Engineer: The target is a SAM-dependent methyltransferase from Peptoniphilaceae: MDYQIYFIPTPIGNLEDMTIRAINTLKKVDIIACEDTRESKKLLDYYEINKPLTSYHKFNETSKSIEIIENVKEGKTYGVITDQGMPGISDPGHILIKQCIEENVSYTILPT

The starting nanobody, numbered sequentially, is: EVQLVESGGGLVQAGGSLRLSCVASGITIGGRAMAWYRQPPGNERDWVATIFKGKTHYADSVKGRFTVSRDNAKNTLYLQMNSLEPEDTATYYCWDNKLEIWGQGTLVTVSS

Analyst: All structures and binding outcomes here are computed, not measured.

Engineer: What does Thr50→Lys do in the nanobody's CDR2?

Analyst: Thr50 hydrogen-bonds to target Ser63 and rests against Ile66. Predicted affinity decreases sharply, and no reliable pose emerges. A long, charged side chain probably cannot fit here.

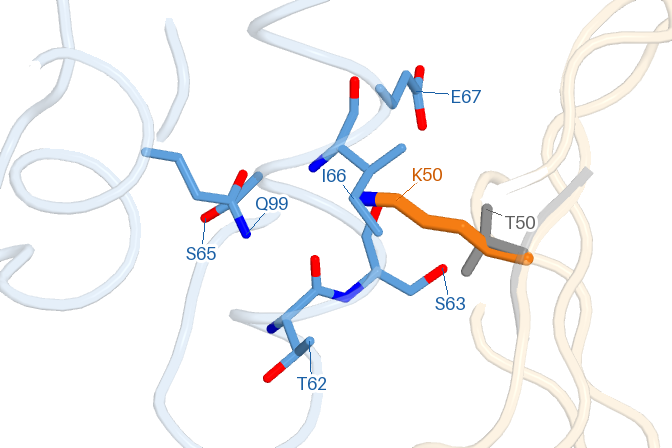
Thr50→Lys overlaid on the earlier pose near target Ser63 and Ile66, with the old side chain gray, the new one orange and target residues blue. Each close-up shows one of several predicted models, with close polar atoms joined by dashes; the description keeps to bonds found in a majority of the models.

Engineer: And Trp95→Thr, in CDR3?

Analyst: Trp95 only grazes target Asn60 and Ser63. The variant is predicted to bind worse. Threonine makes no lasting contact, and binder Tyr37 stops packing against Ser63, so the effect may be indirect.

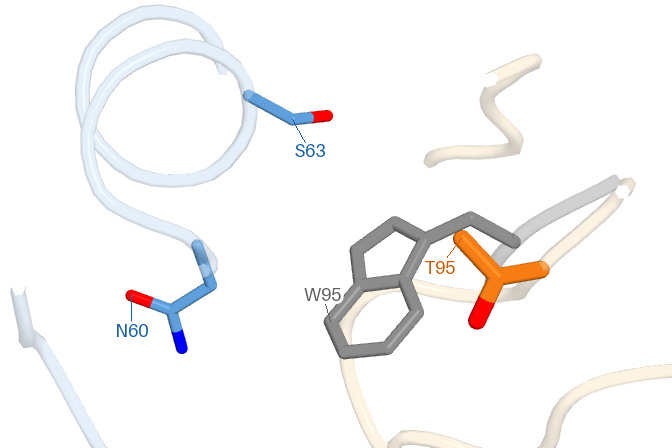
Trp95→Thr with target Asn60 and Ser63.

Engineer: Suppose we combine Phe52→His, Asn97→Trp and Glu100→Leu.

Analyst: Phe52, in CDR2, lies against target Glu67, Glu70 and Asn71. In CDR3, Asn97 hydrogen-bonds to target Ser63 and Glu67, and Glu100 to target Ser55, His57 and Asn60. The combination is expected to reduce affinity greatly. Its placement is uncertain, and no single substitution can be blamed.

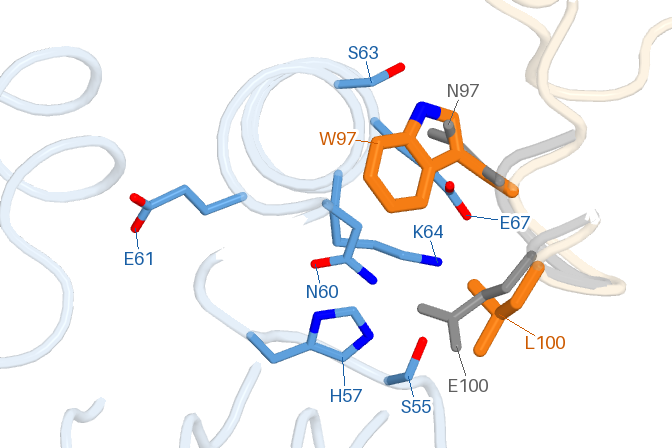
Asn97→Trp and Glu100→Leu overlaid on the earlier pose near target Ser55, His57, Ser63 and Glu67.

Engineer: What about Ala33→Ile, in CDR1?

Analyst: Ala33 touches target Glu67. Isoleucine is predicted to diminish binding severely, leaving no dependable pose. A branched hydrocarbon may crowd the acidic side chain.

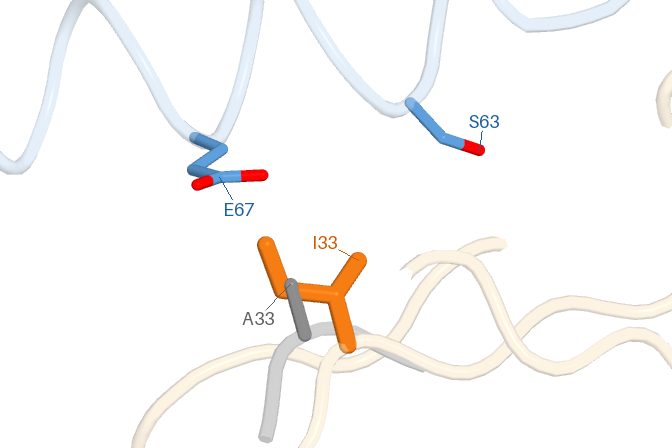
Ala33→Ile with target Ser63 and Glu67.

Engineer: How does nearby Ala35→Gln fare?

Analyst: Ala35 just brushes target Ser63. Predicted affinity decreases. Glutamine presses against Ser63 and binder Tyr37 gains a hydrogen bond to it, but Thr50 loses its own. The extra bulk seems to disturb the arrangement around this serine.

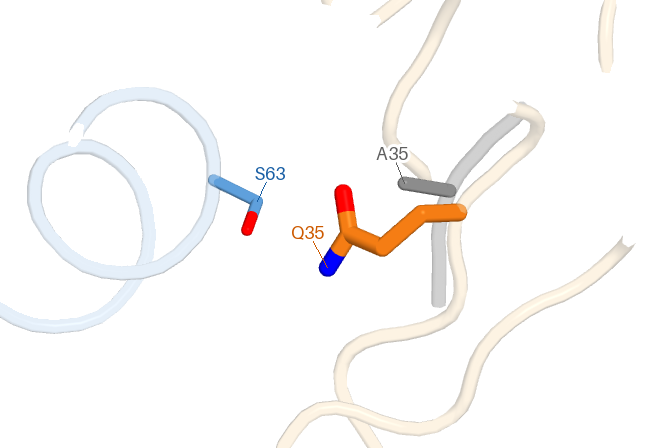
Ala35→Gln with target Ser63.

Engineer: What happens with Thr50→Asn?

Analyst: This replaces the threonine that meets target Ser63 and Ile66, and is expected to reduce affinity. Asparagine touches both but bonds to the serine's backbone instead. Threonine's compact pairing of hydroxyl and methyl may better suit a polar spot beside a hydrophobic one.

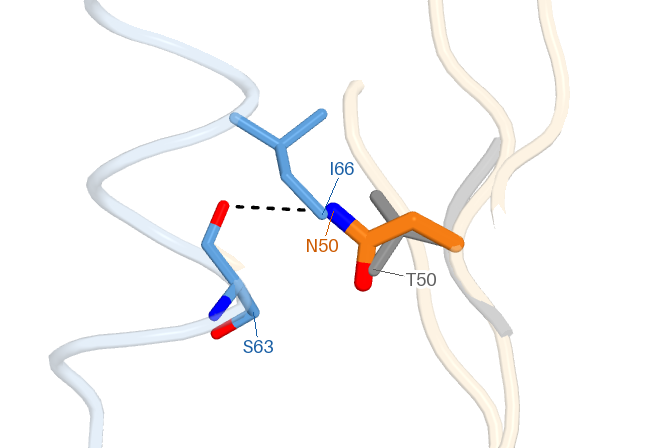
Thr50→Asn with target Ser63 and Ile66.

Engineer: And Asn97→Thr?

Analyst: Asn97 bonds to target Glu67 and to both the side chain and backbone of Ser63. The variant is predicted to bind far worse and has no trustworthy pose. Threonine probably lacks the reach and geometry of the amide.

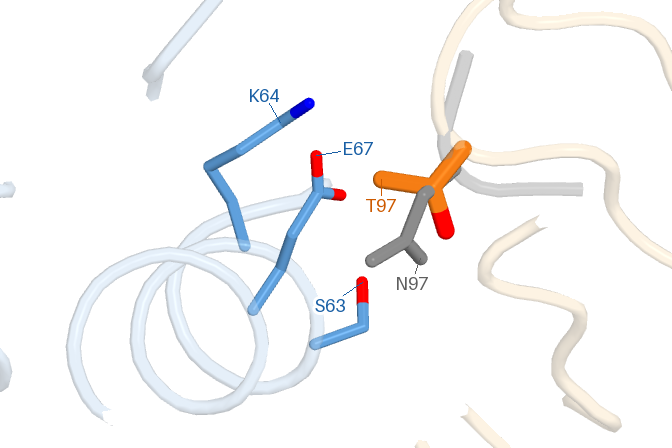
Asn97→Thr with target Ser63, Lys64 and Glu67.

Engineer: Does Asn97→Asp behave differently?

Analyst: It swaps that same amide for an acid of similar shape. Predicted affinity decreases, though less steeply. Aspartate still bonds to target Ser63 and contacts Lys64, but loses the bonds to Glu67 and the Ser63 backbone. It likely suffers from lacking a side-chain donor and bringing negative charge beside Glu67.

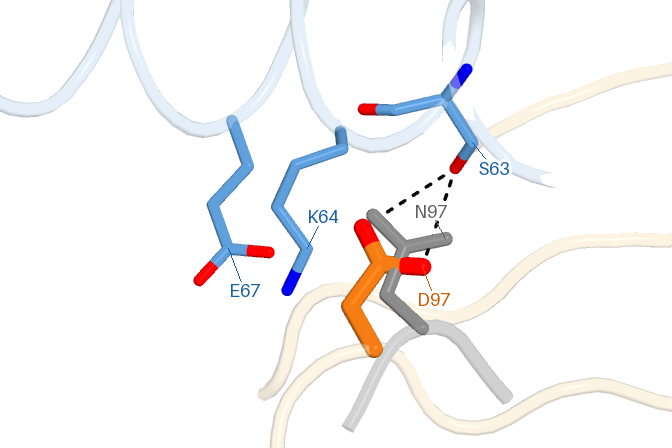
Asn97→Asp with target Ser63, Lys64 and Glu67.

Engineer: What does Lys53→Phe do in CDR2?

Analyst: Lys53 forms a salt bridge with target Glu74 and a hydrogen bond with Asn71. The substitution is predicted to diminish binding greatly, with no clear docking position. Phenylalanine can supply neither interaction, which probably explains the loss.

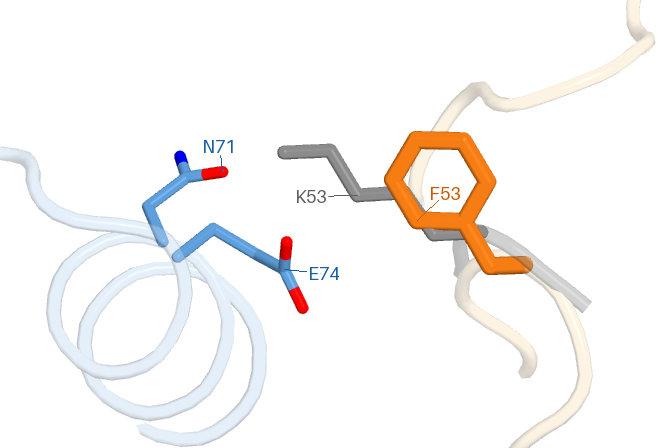
Lys53→Phe with target Asn71 and Glu74.

Engineer: Take Ala33→Asn, Thr50→Gln and Asn97→His together.

Analyst: The original residues cover target Ser63, Ile66 and Glu67. This variant is predicted to bind worse. Asn33 bonds to Glu67, Gln50 to the Ser63 backbone and His97 to its side chain, while position 97 loses Glu67. The new bonds apparently do not make up for the old, though the individual effects are inseparable.

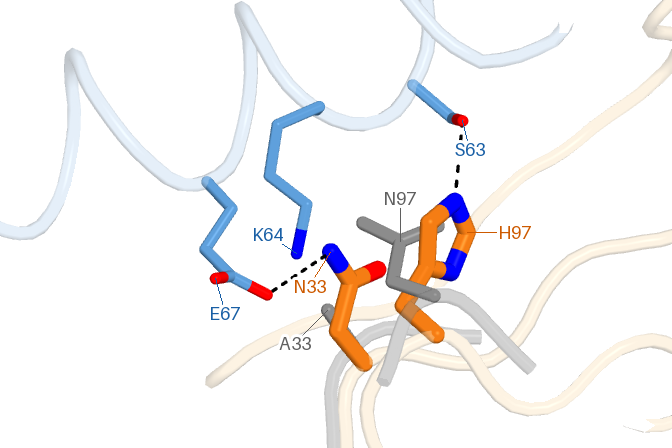
Asn97→His and Ala33→Asn with target Ser63, Lys64 and Glu67.

Engineer: And Ala33→Ser with Trp95→Leu and Glu100→His?

Analyst: Ala33 meets target Glu67, Trp95 skims Asn60 and Ser63, and Glu100 bonds to target Ser55, His57 and Asn60. Predicted affinity decreases markedly. Without a credible pose, the contacts cannot show which substitution matters.

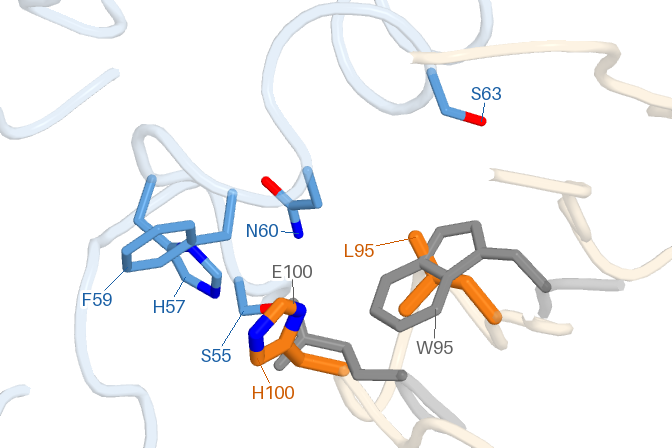
Glu100→His and Trp95→Leu with target Ser55, His57, Phe59, Asn60 and Ser63.

Engineer: What about His57→Trp in the binder's CDR2?

Analyst: That histidine leans on target Ile66. Tryptophan is expected to enhance affinity, so this design replaces the starting one as the template. The larger ring keeps Ile66 and reaches Glu70, probably burying more of the helix surface.

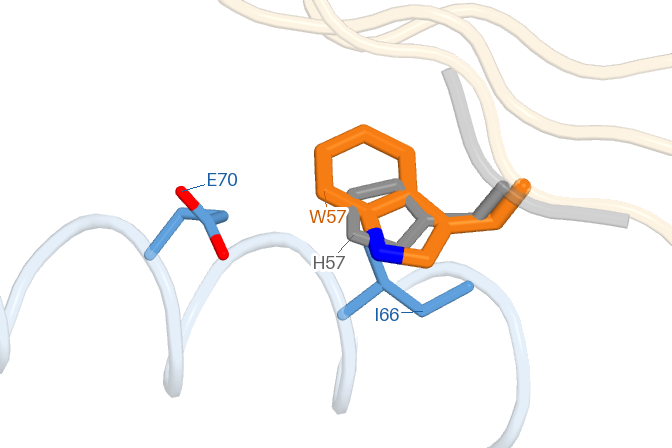
His57→Trp with target Ile66 and Glu70.

Engineer: How does Asn97→Tyr do on that template?

Analyst: Asn97 still bonds to target Ser63 and Glu67, and now also to Lys64 through a backbone contact. Tyrosine is predicted to bind much worse, without a settled pose. Its ring presumably cannot reproduce the amide's close polar fit.

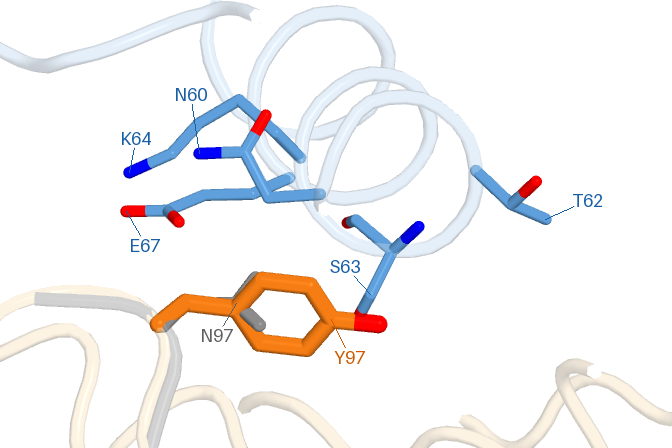
Asn97→Tyr overlaid on the earlier pose near target Ser63, Lys64 and Glu67.

Engineer: And Lys98→Asp, next along CDR3?

Analyst: Lys98 has no persistent contact with the target. The substitution is predicted to boost binding and joins the template. Aspartate forms a salt bridge with target Lys64 and a hydrogen bond with Thr54, and binder Asn97 now nestles against Lys64. These gains seem to outweigh having the target's acidic Glu67 nearby.

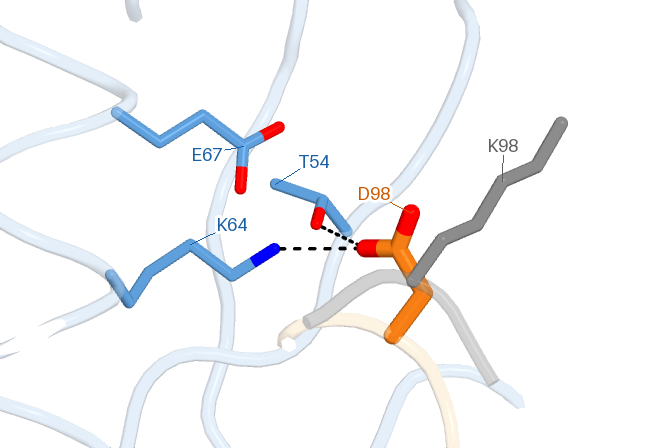
Lys98→Asp with target Thr54, Lys64 and Glu67.

Engineer: What follows from Phe52→Tyr, Trp95→Gln and Glu100→Tyr?

Analyst: Phe52 covers target Glu67, Glu70 and Asn71, Trp95 now rests on Asn60, and Glu100 bonds to target Ser55 and His57. Predicted affinity increases, and all three enter the template.

Tyr52 keeps the ring contacts and adds a hydrogen bond to Asn71. Gln95 and Tyr100 have no stable target contacts, but binder Asp98 gains bonds to Ser55, and Asn97 a backbone bond to Asn60. Either the hydroxyl or a resettled CDR3 could be responsible.

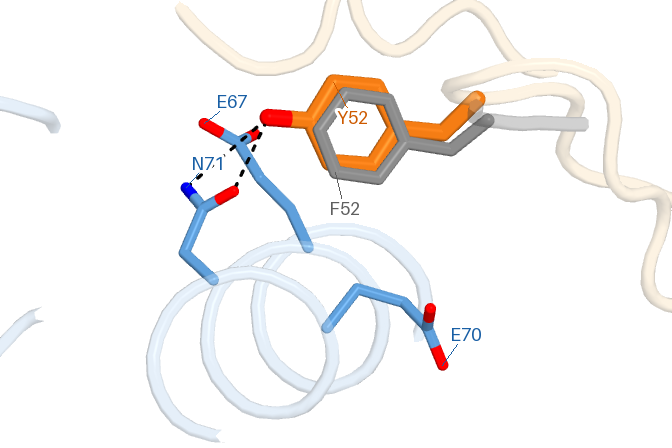
Phe52→Tyr with target Glu67, Glu70 and Asn71.

Engineer: What does Asp98→Tyr do?

Analyst: Asp98 now bonds to target Thr54 and Ser55 and pairs with Lys64. Tyrosine is expected to reduce affinity. It merely grazes Lys64, so the lost salt bridge and hydrogen bonds are the likely cause.

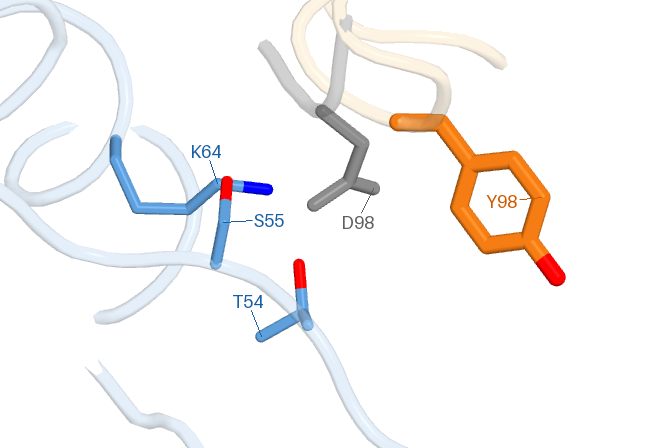
Asp98→Tyr with target Thr54, Ser55 and Lys64.

Engineer: And Asp98→Arg?

Analyst: This reverses the charge facing target Lys64. The variant is predicted to bind far worse. Arginine retains only a backbone bond to target Ser55, and binder Tyr37's new contacts with Asn60 and Ser63 do not compensate. As with the original lysine, positive charge seems poorly suited beside Lys64.

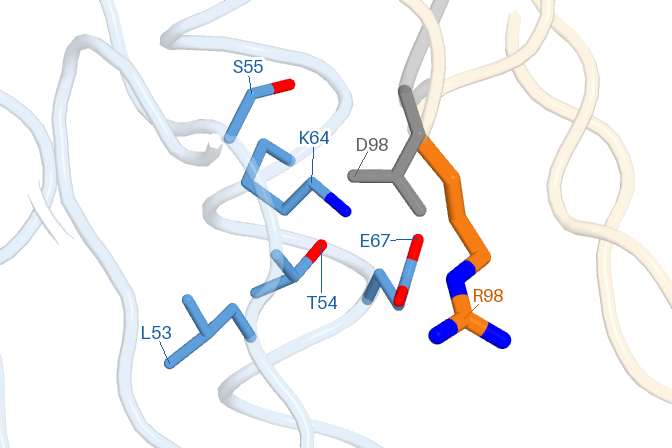
Asp98→Arg with target Thr54, Ser55, Lys64 and Glu67.

Engineer: How about Asn97→Ser?

Analyst: In this template, Asn97 links target Asn60, Ser63, Lys64 and Glu67. With serine, predicted affinity decreases. It bonds to Asn60, Lys64 and Glu67 but lets go of Ser63, and binder Asp98 loses its bond to the Ser55 side chain. Serine is probably too short to span the site.

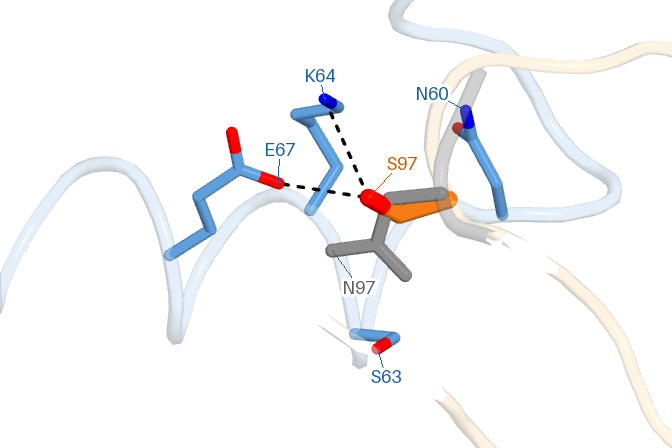
Asn97→Ser with target Asn60, Ser63, Lys64 and Glu67.

Engineer: Which design comes out best overall?

Analyst: The template carrying Phe52→Tyr, His57→Trp, Trp95→Gln, Lys98→Asp and Glu100→Tyr. It is predicted to bind far better than the start, with a confidently modelled interface: EVQLVESGGGLVQAGGSLRLSCVASGITIGGRAMAWYRQPPGNERDWVATIYKGKTWYADSVKGRFTVSRDNAKNTLYLQMNSLEPEDTATYYCQDNDLYIWGQGTLVTVSS

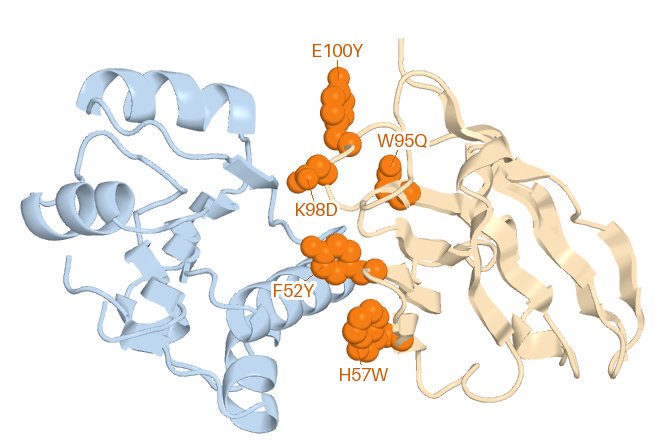
The final complex, with the target pale blue, the binder pale orange and side chains that differ from the start as orange spheres.

Engineer: So what does this target want from a binder?

Analyst: The predictions favor a close fit along the target helix from Thr62 to Glu74. At its Ser63 and Glu67, they favor the amide of binder Asn97, which no tested replacement matches, with compact Ala33, Ala35 and Thr50 nearby.

Aromatic rings suit the helix surface. Framework Trp47 covers target Thr62 and Ile66, binder Trp57 covers Ile66 and Glu70, and Tyr52 lies over Glu67, Glu70 and Asn71, although its benefit over phenylalanine is never isolated.

Charges should be complementary: binder Lys53 with target Glu74, binder Lys55 with target Glu70, and binder Asp98 with target Lys64, where it also bonds to Thr54 and Ser55.

On the binder, the predictions argue against extra bulk at 33, 35 and 50, a ring or an acid at 97, a hydrophobic replacement at 53 and positive charge at 98.